# A minibinder for a Desulfuromonas flagellar operon protein

The surface this binder covers on its target, a flagellar operon protein from Desulfuromonas, includes a strand near the C-terminus and the helices and loops around it. The binder has 68 residues, with strands at its N-terminal end followed by helices.

Target sequence: MATPAVRHAAKDVGTIRFSAHSRQRMLKRGVQFSAGQLARIEEALITLQHKGSRTSVVMVDGAALVVSVPQATVVTVVDQAGLRDQVFTNIDSAVFA

Starting binder: QIVFFFEDGRFVPRDRLTDSERRQFRQLARSIAEDTDFDFSALDAGEGEEDDEELAEEAAAYLSYLLA

All structures and outcomes here come from computational prediction, not from measurement. Each candidate makes replacements in the best binder so far, called the reference, and is compared with it.

## Phe11Glu

Q: Is Phe11Glu predicted to gain or lose affinity against the reference?

A: It is predicted to lose affinity. Binder Phe11, on the second strand, rests against target Ser93 and Ala94. The glutamate version cannot be placed reliably, perhaps because a charged side chain is a poor substitute for a nonpolar ring.

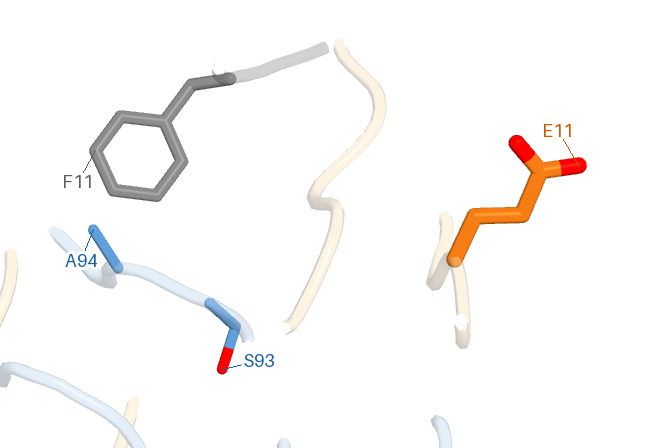
Phe11Glu overlaid near target Ser93 and Ala94, with the old side chain gray, the new one orange and target residues blue. Only one of the repeated predictions is pictured each time, with dashes for its possible hydrogen bonds; a bond that most other predictions lack is treated as absent in the text.

## Phe11Tyr

Q: Does Tyr in place of Phe11 raise, lower or preserve predicted binding?

A: It lowers it sharply. The ring remains, yet the model finds no convincing complex. Together with the glutamate result, this suggests that the site dislikes polar groups, even an added hydroxyl.

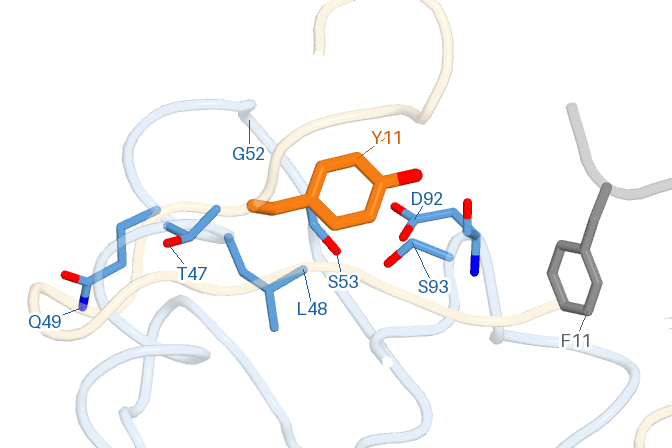
Phe11Tyr overlaid near target Ser53, Asp92 and Ser93.

## Phe4Thr + Ala68Gln

Q: Where does Phe4Thr + Ala68Gln stand in predicted binding?

A: Far behind the reference. Binder Phe4, on the first strand, pairs its backbone with target Ala94 and lays its ring against target Phe96. The binder's terminal Ala68 hydrogen-bonds through its backbone to target Arg84. The candidate's placement is uncertain, and either replacement could be responsible.

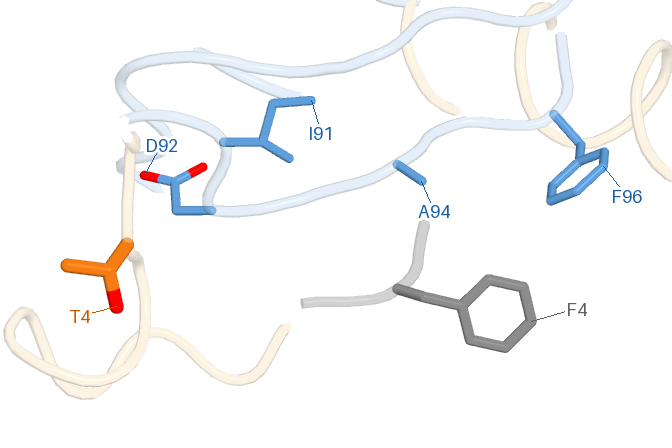
Phe4Thr overlaid near target Ala94 and Phe96.

## Phe4Asp

Q: With Phe4Asp, should we expect the binder to improve?

A: No, expect a steep decline, with no dependable binding mode. Aspartate probably cannot replace the aromatic contact with target Phe96, and it is also poorly suited to strands.

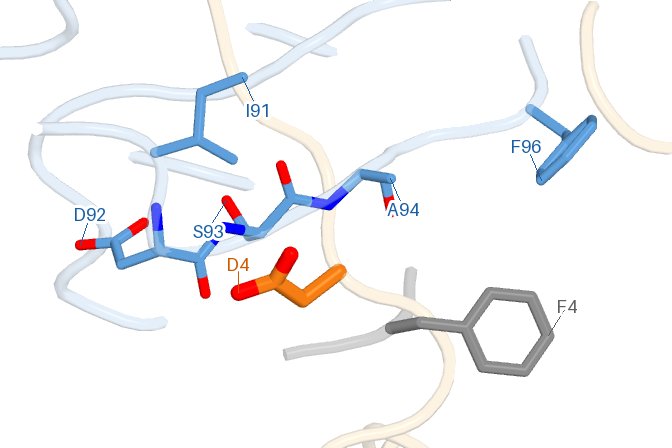
Phe4Asp overlaid near target Asp92, Ala94 and Phe96.

## Gln1Tyr + Phe4Val

Q: Does modelled affinity rise or fall with Gln1Tyr + Phe4Val?

A: It falls a long way, and the docking becomes uncertain. Binder Gln1 hydrogen-bonds to target Thr47 and the backbone of Arg40 and Ala44. Tyrosine may not fit there, and valine offers target Phe96 less surface than phenylalanine does, but the two effects cannot be separated.

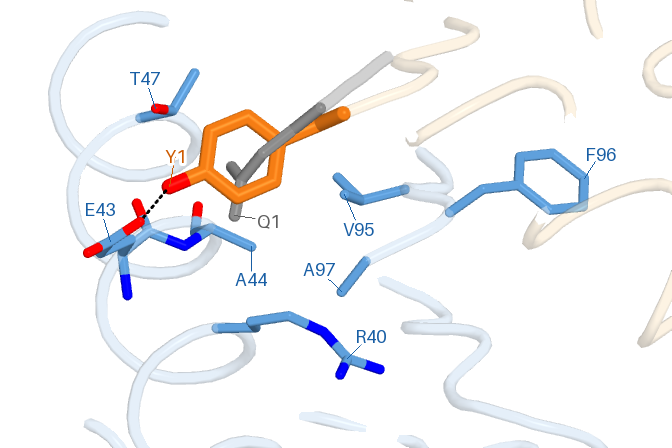
Gln1Tyr near target Arg40, Glu43, Ala44 and Thr47.

## Phe4Trp

Q: What does Phe4Trp do to predicted binding?

A: It lowers it greatly, leaving no trustworthy arrangement. Being aromatic is apparently not enough: the larger ring may not fit beside target Ala94 and Phe96.

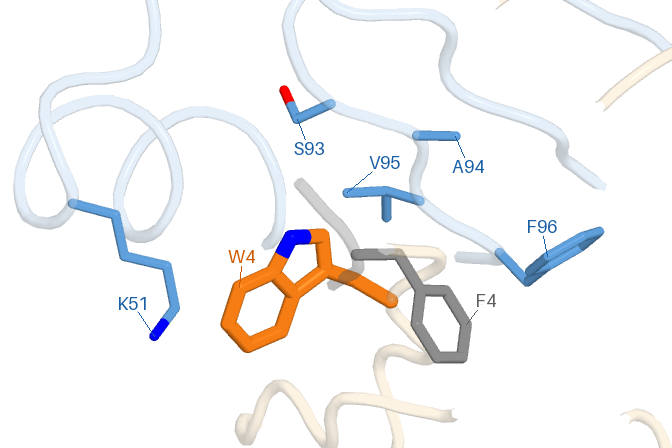
Phe4Trp near target Ala94, Val95 and Phe96.

## Gln24Arg

Q: How does Gln24Arg compare with the reference in computed binding?

A: It comes out ahead and becomes the reference. Binder Gln24, in the first helix, has no consistent partner, whereas arginine lies against target Arg40. Binder Ala59 meanwhile loses touch with target Phe96. Arginines can stack their flat ends, which might offset the repulsion between like charges, but the contacts do not clearly explain the gain.

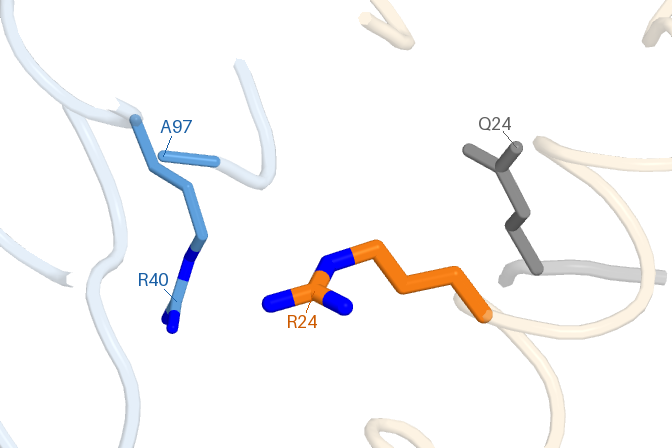
Gln24Arg near target Arg40 and Ala97.

## Leu28Asn + Leu67His

Q: Should we expect an improvement from Leu28Asn + Leu67His?

A: No, expect a large drop. Binder Leu28 touches target Phe96, while Leu67, in the third helix, meets target Val57 and Leu83. With both made more polar, the model cannot settle on a complex. Lost hydrophobic packing is plausible, though neither replacement is isolated.

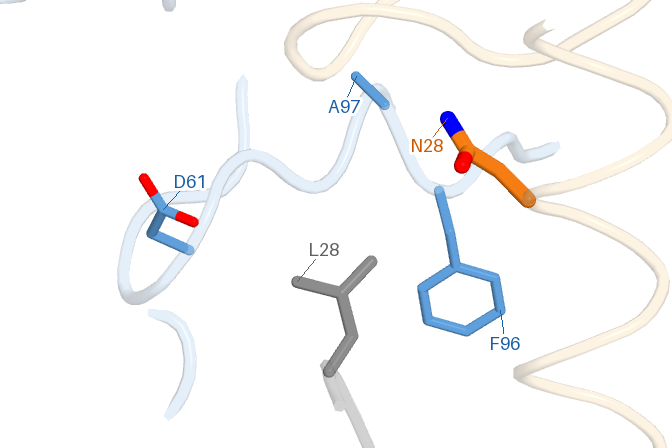
Leu28Asn overlaid near target Asp61, Phe96 and Ala97.

## Phe4Ala

Q: Does the Phe4Ala candidate gain or lose predicted affinity?

A: It loses a great deal and has no reliable placement. Alanine keeps the backbone groups that pair with target Ala94 but removes the ring that meets Phe96. With aspartate and tryptophan also scoring poorly, the position seems to need phenylalanine's particular size and shape.

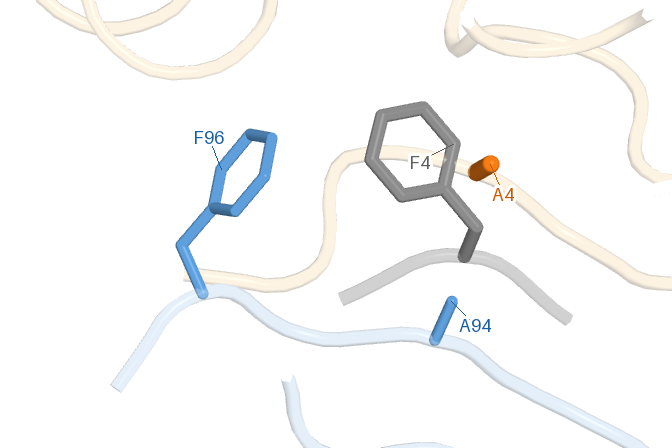
Phe4Ala near target Ala94 and Phe96.

## Ile32Pro

Q: Does Ile32Pro raise, lower or preserve modelled binding?

A: It lowers it severely, with no clear docking. Binder Ile32 presses on target Phe96 from the first helix. Proline lacks the backbone NH that a helix needs, so it may disturb the fold as well as this contact.

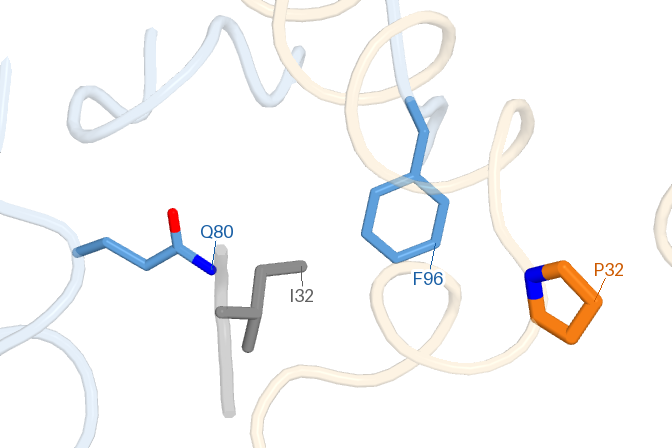
Ile32Pro overlaid near target Gln80 and Phe96.

## Leu66Ala

Q: Where is Leu66Ala predicted to stand against the reference?

A: Far behind. Binder Leu66, in the third helix, sits against target Leu83, and the alanine version cannot be positioned with confidence. In this sequence, the smaller side chain may leave too little packing.

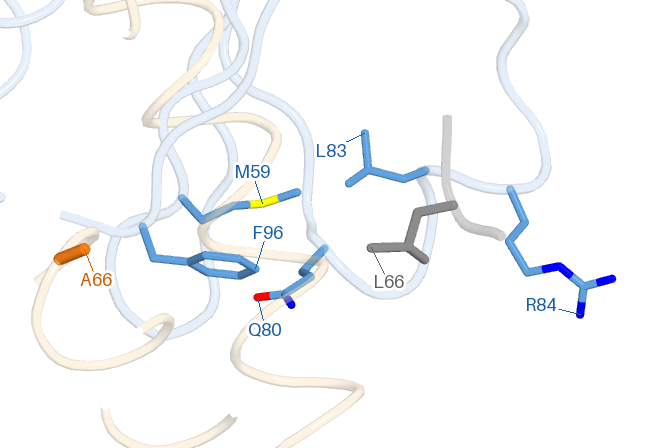
Leu66Ala overlaid near target Met59, Leu83 and Arg84.

## Asp15Gly + Leu28Gln

Q: If we introduce Asp15Gly + Leu28Gln, should the binder improve?

A: Yes, improvement is expected, and both replacements carry forward. At binder loop position 15, glycine gives up a salt bridge to target Lys51. Binder Gln28 trades leucine's contact with target Phe96 for one with Asp61 and a hydrogen bond to the backbone of Ala97.

The first strand adjusts too: binder Phe4 adds packing against target Ala94, Ile2 loses its backbone pairing with target Phe96, and Val3 leaves target Val95. Glutamine may suit this partly polar spot, but neither replacement can be credited alone.

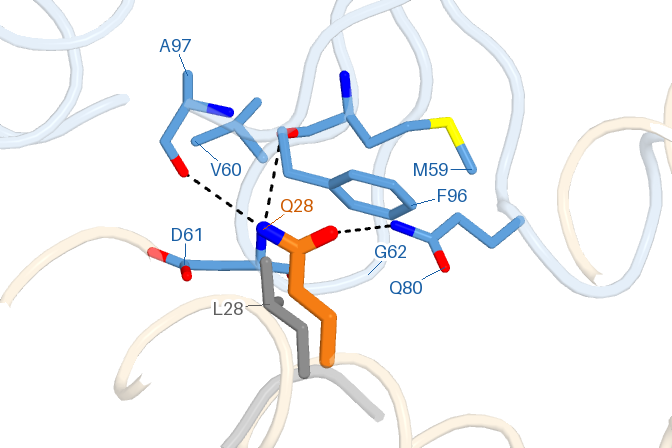
Leu28Gln, with the old binder overlaid on the new complex, near target Asp61, Phe96 and Ala97.

## Phe25Gly

Q: Is affinity predicted to be gained or lost with Phe25Gly?

A: Lost, by a wide margin, and the binding mode is unresolved. Binder Phe25 is another first-helix contact with target Phe96. Glycine removes the ring and probably loosens the helix.

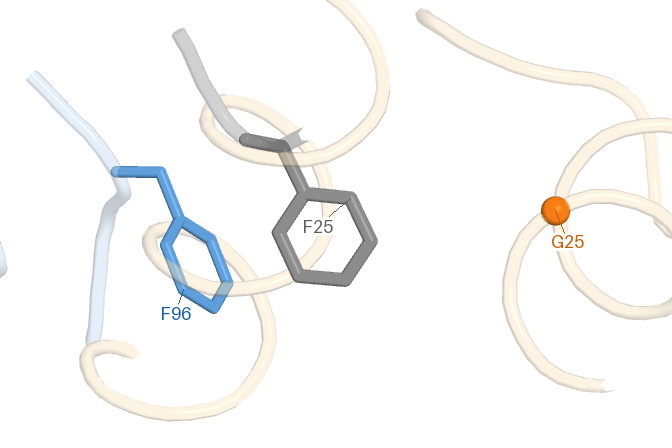
Phe25Gly overlaid near target Phe96.

## Leu66Ala with Gly15 and Gln28

Q: In the current reference, does Leu66Ala raise, lower or preserve predicted binding?

A: It raises it greatly, and this candidate becomes the reference. Binder Ala66 still reaches target Leu83. Binder Val3 regains target Val95, Gln28 moves from target Asp61 to Phe96, and Ser31 hydrogen-bonds to target Gln80, while binder Tyr62 loses its bond to that residue. Binder Phe11 leaves target Ala94.

The same replacement fared far worse before Asp15Gly + Leu28Gln, so its effect depends on context. Less bulk may let this version settle more closely, although the contacts do not fully explain the reversal.

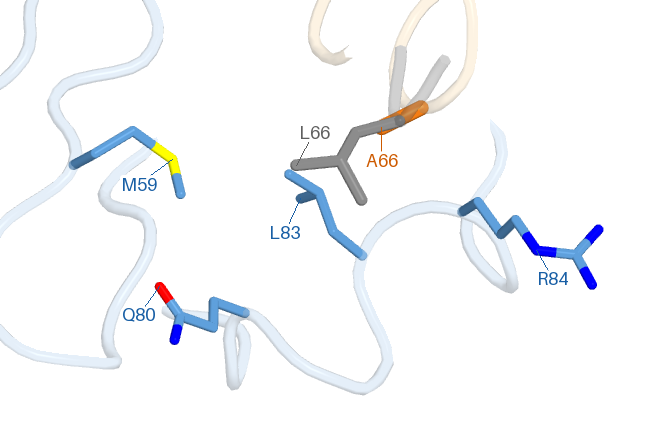
Leu66Ala near target Met59, Gln80, Leu83 and Arg84.

## Ser31Arg + Tyr65Trp

Q: Where does Ser31Arg + Tyr65Trp rank in computed binding?

A: Behind the reference. Binder Arg31 touches target Asp61 and Gly62 but lacks serine's hydrogen bond to Gln80. Binder Trp65 stays against target Arg84, now hydrogen-bonding through its backbone. Binder Asp35 loses target Gln80 and Ala81, and Val3 loses target Val95, though Phe11 recovers target Ala94. The weakened network around Gln80 may matter, but the blame cannot be assigned to either replacement.

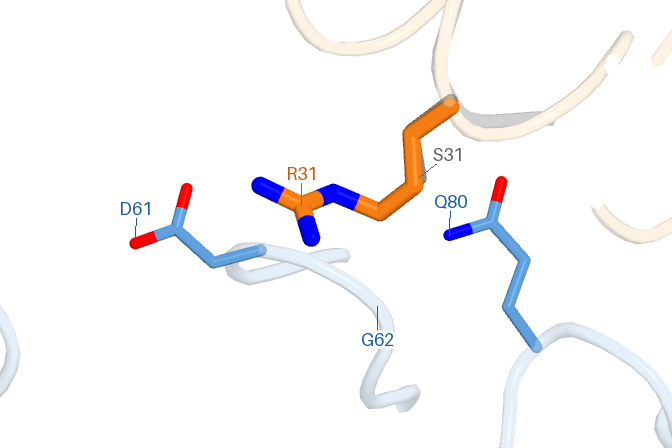
Ser31Arg near target Asp61, Gly62 and Gln80.

## Leu63Val

Q: Would we expect Leu63Val to improve the binder?

A: No, expect a major decline, with no credible complex. Binder Leu63 reaches from the third helix to target Ala94 and Phe96. Valine is shorter and less comfortable in helices, which may spoil that fit.

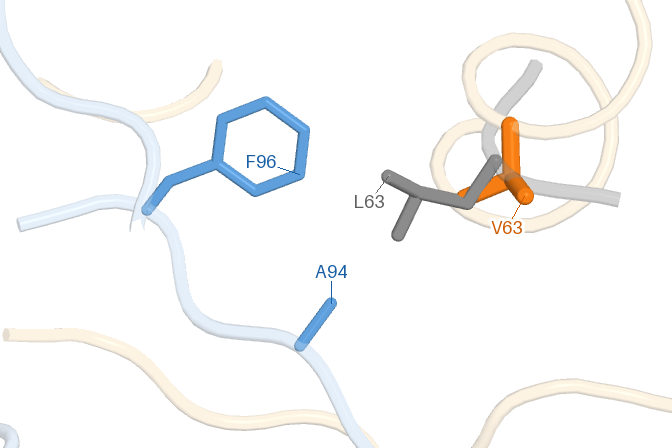
Leu63Val overlaid near target Ala94 and Phe96.

## What the predictions favor

The best design carries Asp15Gly + Gln24Arg + Leu28Gln + Leu66Ala. It has a confidently modelled interface and is predicted to bind far better than the start.

Final binder: QIVFFFEDGRFVPRGRLTDSERRRFRQQARSIAEDTDFDFSALDAGEGEEDDEELAEEAAAYLSYALA

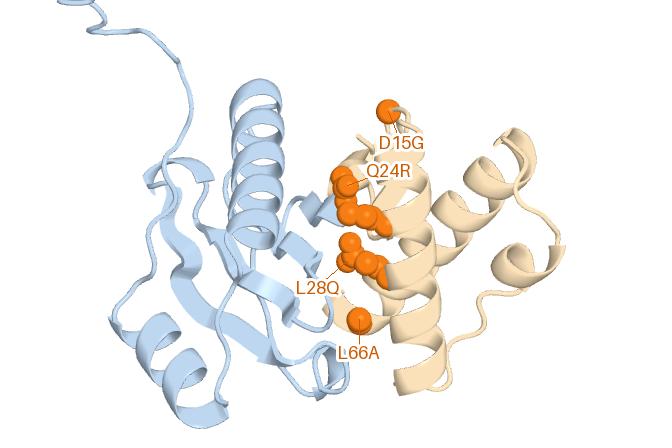
The final complex, with the target pale blue, the binder pale orange and the changed side chains as orange spheres.

The predictions favor a binder strand that pairs with target Asp92 and Ala94, and a largely hydrophobic cradle for target Phe96 built from binder Phe4, Phe25, Ile32, Ala59 and Leu63. Phenylalanine is preferred at binder positions 4 and 11. Binder Leu67 covers target Val57, Leu83 and Phe88, next to a small alanine at 66 that is favored only alongside Gly15 and Gln28.

Around this core, the best design uses polar side chains: binder Arg24 against target Arg40, Gln28 to the target's Ala97 backbone, Ser31 and Asp35 to target Gln80, and Tyr65 to target Arg84. The salt bridge to target Lys51 appears dispensable.

The predictions argue against resizing binder Phe4, adding polarity at 11, shortening Leu63, or putting glycine at 25 or proline at 32 in the first helix.